Side-chain preferences of a minibinder against Replication factor A protein 3

The target was Replication factor A protein 3 from Dothideomycetes, or possibly one domain of it, with the sequence: MAEQTPRINASILEQFTHRTVRILGKVTQLRGEEATIDAGGQINVHLNREAHLTVNHAVELIGKVQADLSVRVLTSTDFGENIDFSLADAVVDATHRHSEIFYSKE

The starting design was a minibinder of 93 residues: QPSIFEVAAENAKSPLQLSPNILDAALLAPNHMSPKQAVKELKEFKKSVKKYSKKVRKALKKAFNVILEVLEKVGINKDVIKAVKEIIEELSQ

Modelled complex:
Amino acid sequence: MAEQTPRINASILEQFTHRTVRILGKVTQLRGEEATIDAGGQINVHLNREAHLTVNHAVELIGKVQADLSVRVLTSTDFGENIDFSLADAVVDATHRHSEIFYSKE
Amino acid sequence: QPSIFEVAAENAKSPLQLSPNILDAALLAPNHMSPKQAVKELKEFKKSVKKYSKKVRKALKKAFNVILEVLEKVGINKDVIKAVKEIIEELSQ
Repeated sequence: MAEQTPRINASILEQFTHRTVRILGKVTQLRGEEATIDAGGQINVHLNREAHLTVNHAVELIGKVQADLSVRVLTSTDFGENIDFSLADAVVDATHRHSEIFYSKE
Repeated sequence: QPSIFEVAAENAKSPLQLSPNILDAALLAPNHMSPKQAVKELKEFKKSVKKYSKKVRKALKKAFNVILEVLEKVGINKDVIKAVKEIIEELSQ
């Protein structure tokens, strides 16, 4: 099974429509039940009312990619201000280049 | 006390979870720890790798080789990189 929630960012978001994914990004805007995160690019996210995001904090989201390339959030975890997003982007790239190790291909 | 890498390995419910769990720990270590503390976590994990089966050690080695590639690309502290290389060498024995 695909198993895992694959770790993605904006650069490969369109390859994962309708799938549940894991995204680590920086919260740049927050308005009501909508937010914008930067994860190698801008991603629009739809929150439920129980989500607690903080602008300028890193957040790890598990959510479903929509056809319009927004992400419907299922869970969120605040990672504060000390995340190296160059490392996060490099992890995304490397795991997908070595997907037979990290993700099931089917 | 087990290192964060040992915990990540033991939380894998299947062989498919082993590499992602190890990579997730590697992502967090450089971002939440000083380089000195990250080296300590890696050295503690190195001490424990012999308890794993040959099959598990091969999977760990593949994961750490990808971790090494990422850390070198980003330019992470040289002592952390050295500690990762030592784990790879230990897993090869």

The site lay mainly along a helical stretch near the target's C terminus. From binder helix 2, S19, P20 and L23 gathered around target F102, with L23 also reaching V91 and T95. Binder L27 rested on target L87, A88 and V91, and binder D24 formed a salt bridge with target R7. Binder helix 4 ran alongside, placing V66 against target H98 and F102, V70 against A90 and V74 against L87, while its E69 and K73 paired with target R97 and D93.

Nothing was tested in an assay, so all structures and effects on binding are a model's predictions. In each round a script edited the best design so far, called the template, and the variant was compared with it.

Round 1 changed H to F at position 32, in helix 2, and predicted affinity stayed about the same. The histidine had only grazed target F79 and I83, whereas the phenylalanine settled against I83. This closer nonpolar contact brought no evident benefit, and the edit was not kept.

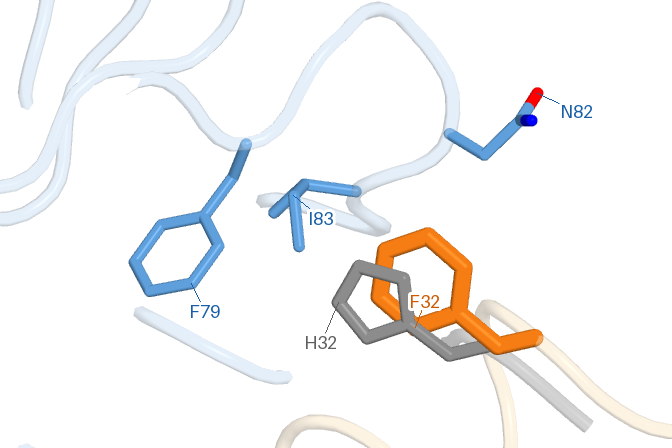
H to F at position 32 near target F79 and I83, with the old side chain gray, the new one orange and target residues blue. Dashes in these pictures mark polar contacts in a single prediction; the text follows the consensus of the predictions, so the two can differ.

Round 2 combined L to M at position 27, in helix 2, with V to E at position 70, in helix 4, and the variant was far less likely to bind, by the model. Both original residues had rested on the nonpolar face of the target helix. The variant could not be placed reliably, so its contacts were unknown. Burying a charge near target A90 may have been costly, but the edits were not separated, and both were discarded.

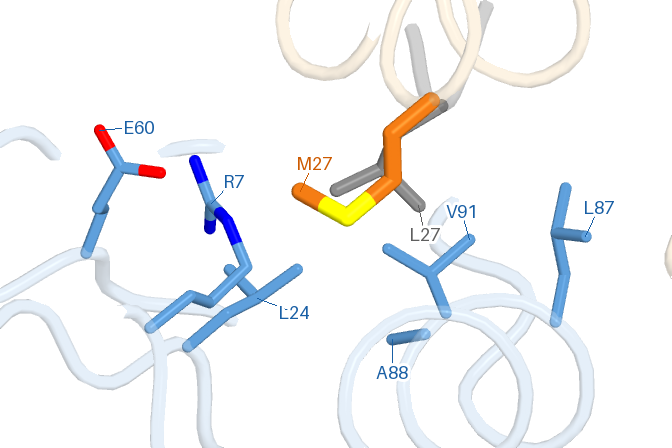
L to M at position 27, with target L87, A88 and V91.

In round 3, P to D at position 20, in helix 2, had a large positive predicted effect. Proline had simply leaned on target F102. Aspartate formed salt bridges with target R7 and R22, and its backbone hydrogen-bonded to R7. Binder L16 also came to lie against target I101, F102 and Y103. An acid suits this basic patch, and removing the proline ring may also have let the neighboring backbone settle. This variant became the template.

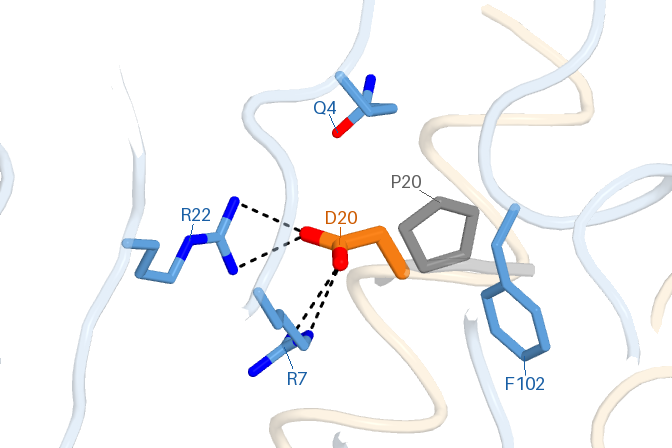
P to D at position 20, with target R7, R22 and F102.

Round 4 repeated H to F at position 32 on the new template, and the modelled interaction was essentially unchanged. Here histidine already lay against target F79 and I83, and phenylalanine met the same residues. Either ring apparently served, so histidine remained.

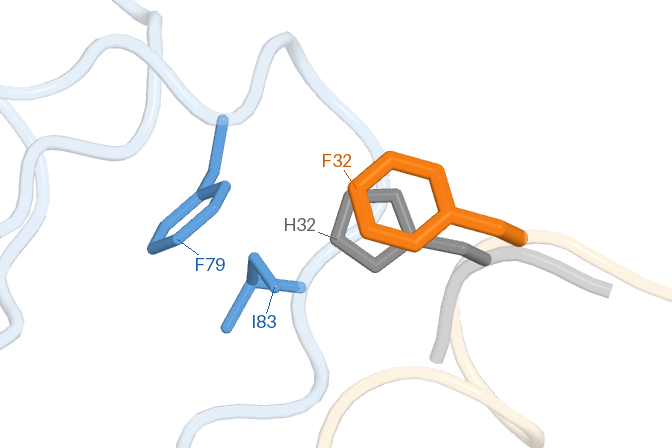
H to F at position 32, beside target F79 and I83.

Round 5 introduced L to F at position 71, in helix 4, and the modelled interface improved. Leucine had scarcely reached target L87, but phenylalanine made firm contact with it. The longer aromatic side chain probably closed a gap over this nonpolar surface. F71 was carried forward.

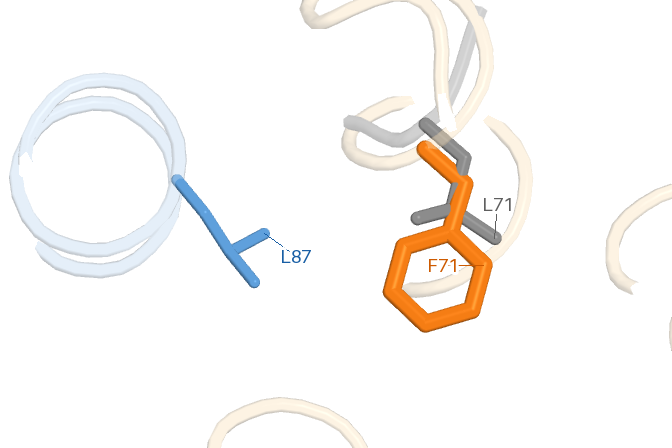
L to F at position 71, with target L87.

The edit in round 6, V to E at position 74 in helix 4, had a neutral predicted effect. Glutamate preserved the contact with target L87, reached A90 and hydrogen-bonded to S86. Meanwhile binder V70 lost target A90, binder L16 lost target S104, and the salt bridge from binder K73 to target D93 disappeared. Gains and losses may have cancelled, and the template kept its valine.

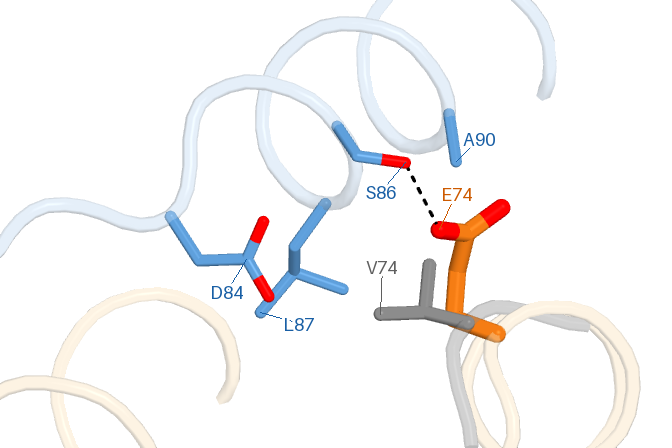
V to E at position 74, with target S86, L87 and A90.

Round 7 changed L to K at position 16, in helix 2, with little effect on predicted affinity. Like leucine, lysine touched target Q4, F102 and S104. It exchanged target Y103 for E106 and added a hydrogen bond to the S104 backbone. Its long hydrocarbon stem plausibly stood in for leucine, but the edit was not retained.

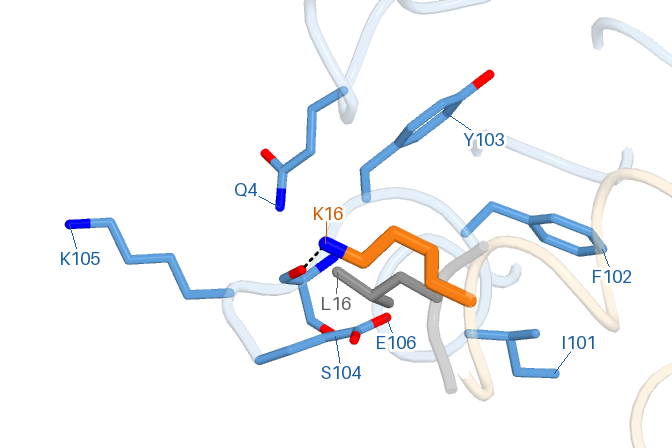
L to K at position 16, with target Q4, F102, S104 and E106.

With V to L at position 70 in round 8, the modelled interaction became much weaker. Valine had sat against target A90, and leucine extended to V91 and A94 as well, while binder K73 lost its salt bridge to target D93. That bridge had also broken in round 6 without a net penalty. A likelier explanation was that leucine fitted poorly between closely apposed helices, despite touching more of the target. Valine stayed.

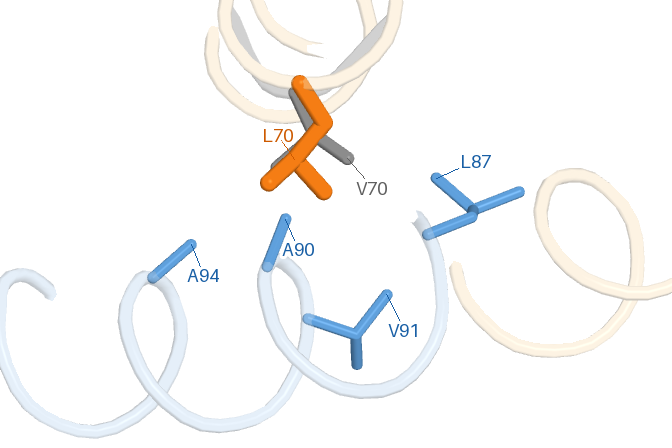
V to L at position 70, with target A90, V91 and A94.

Round 9 paired K to A at position 62 with F to P at position 71, both in helix 4, and the predicted effect was strongly negative. In the template, K62 had contacted target I101 and F71 had covered target L87; the variant yielded no trustworthy complex. Proline lacks the backbone hydrogen needed within a helix and may have distorted it, although shortening the lysine could also have contributed. Neither edit was kept.

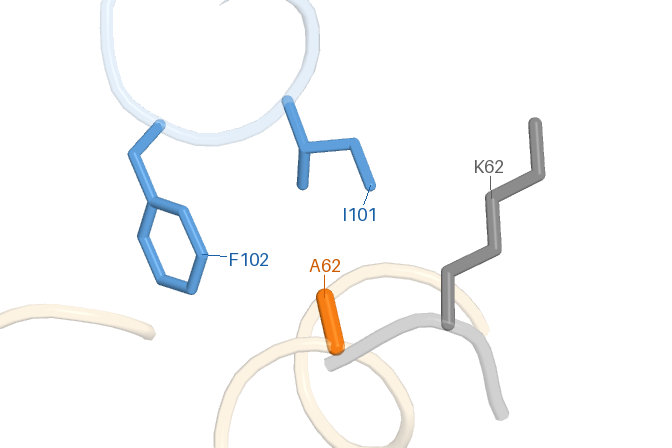
K to A at position 62, with target I101 and F102.

Round 10 changed L to W at position 23 and L to R at position 28, both in helix 2, and the model judged binding far less likely. Binder L23 had fitted against target V91 and F102, and binder L28 against target F79. No dependable arrangement emerged for the variant. Tryptophan's bulk, arginine's charge beside a nonpolar patch, or both could have been responsible, and the template stood.

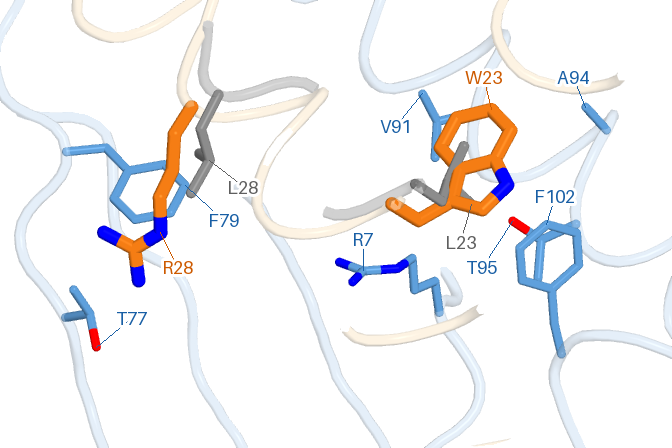
L to W at position 23 and L to R at position 28, with target F79, V91 and F102.

In round 11, P to A at position 30, in helix 2, increased predicted affinity. Alanine only brushed target L87, on which proline had rested, and binder L28 lost contact with target F79, so packing did not explain the gain. Binder D24 did cease to lie near the like-charged target E60. Reduced repulsion, or a more regular helix with alanine, may have helped. A30 entered the template.

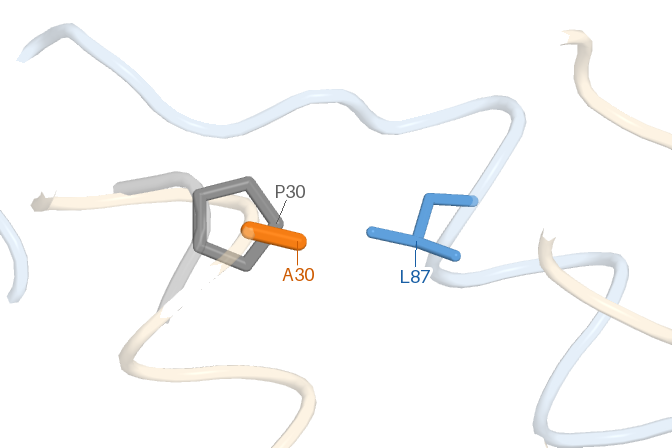
P to A at position 30, beside target L87.

Round 12 brought together D to N at position 20 and L to F at position 27, and the modelled interaction grew stronger. Asparagine gave up the salt bridges at position 20, but touched target Q4 and hydrogen-bonded to R7 and the F102 backbone. Where leucine had met target L87 and V91, phenylalanine spread across target L24, F79, I83, L87 and A88, a nonpolar patch spanning strands and helix. Binder L28 also regained target F79, though binder K73 came near the like-charged target R97. Fuller packing and the new hydrogen bonds were both plausible causes, and neither edit could be credited alone. Both were carried forward.

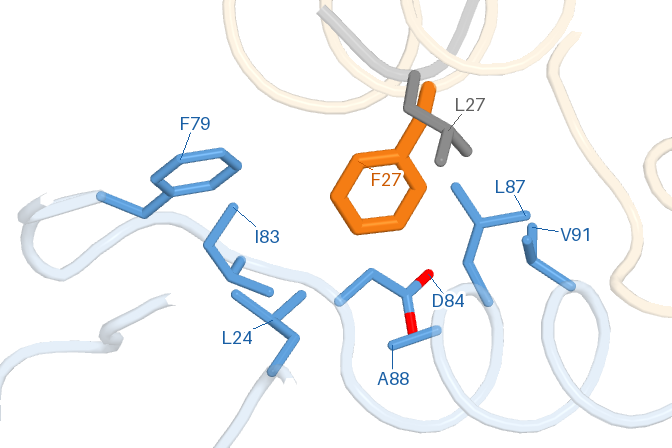
L to F at position 27, with target L24, F79, I83, L87 and A88.

Round 13 changed V to F at position 70, and the modelled interface deteriorated. The ring lay on target L87 and V91 instead of A90, and binder F71 lost its hold on L87, suggesting competition between neighboring rings. As with leucine, a larger residue fared worse than valine, although the milder penalty, on a different template, suggested that size was not the only factor. The edit was dropped.

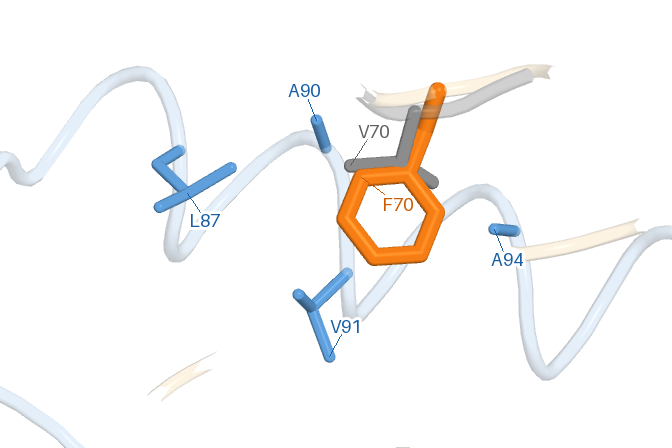
V to F at position 70, with target L87, A90 and V91.

In round 14, L to Y at position 16 left the design about as likely to bind, by the model. Both side chains lay along target I101 through S104. Elsewhere, binder S19 and L23 gained contact with target I101 and R7, respectively, while binder L28 lost target F79. Position 16 seemed tolerant of varied long side chains, and leucine was retained.

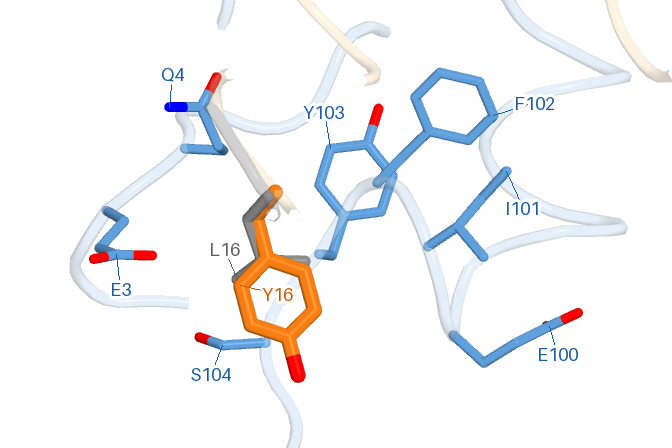
L to Y at position 16, with target I101, F102, Y103 and S104.

Round 15 made the edit E to N at position 69, in helix 4, and predicted affinity held roughly steady. Glutamate had formed a salt bridge with target R97 and a hydrogen bond with H98, whereas the shorter asparagine hardly reached R97. Those bonds may have been worth little overall, as is common when water competes for polar groups. The template was unchanged.

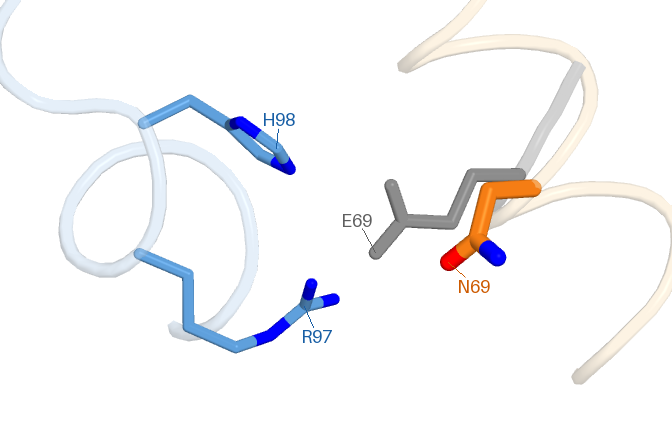
E to N at position 69, with target R97 and H98.

Round 16 changed L to Y at position 23, and predicted affinity decreased. Tyrosine kept leucine's contacts with target V91 and F102, added R7 and T95, and hydrogen-bonded to the V91 backbone. Other contacts appeared along helix 2, while binder L28 lost target F79. The contacts alone did not explain the decline; crowding or partial burial of the hydroxyl might have. Leucine was kept.

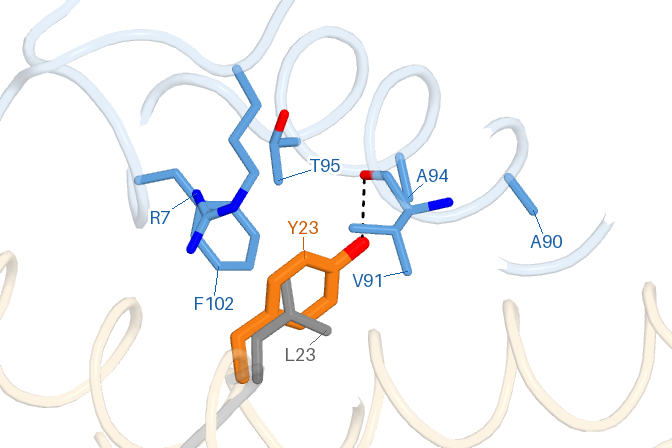
L to Y at position 23, with target R7, V91, T95 and F102.

The best design overall was the template left by round 12: QPSIFEVAAENAKSPLQLSNNILDAAFLAANHMSPKQAVKELKEFKKSVKKYSKKVRKALKKAFNVILEVFEKVGINKDVIKAVKEIIEELSQ

It differed from the start by P to N at position 20, L to F at position 27, P to A at position 30 and L to F at position 71. The model placed it on the target with confidence and judged it far more likely to bind than the starting design.

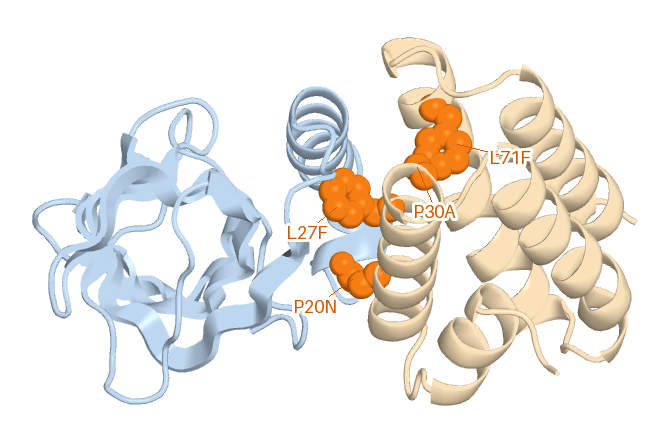
The final complex, with the target pale blue, the binder pale orange and the side chains that differ from the start as orange spheres.

Taken together, the predictions favored two helices covering the target's nonpolar surface from F79 to F102, with side chains sized to each location. On the binder, phenylalanine suited position 71, over target L87, and was favored at position 27 in company with N20. Position 20 did well with a short polar residue, aspartate or asparagine, able to engage target R7, while binder D24 paired with target R7 and R22. Alanine was preferred to proline at position 30. Binder positions 16, 32, 69 and 74 tolerated the replacements tried without gaining from them. At the center of the interface, the predictions favored leucine at position 23 and valine at position 70, and argued against larger side chains at either, against proline in the contacting helices and, less certainly, against new charges at positions 28 and 70.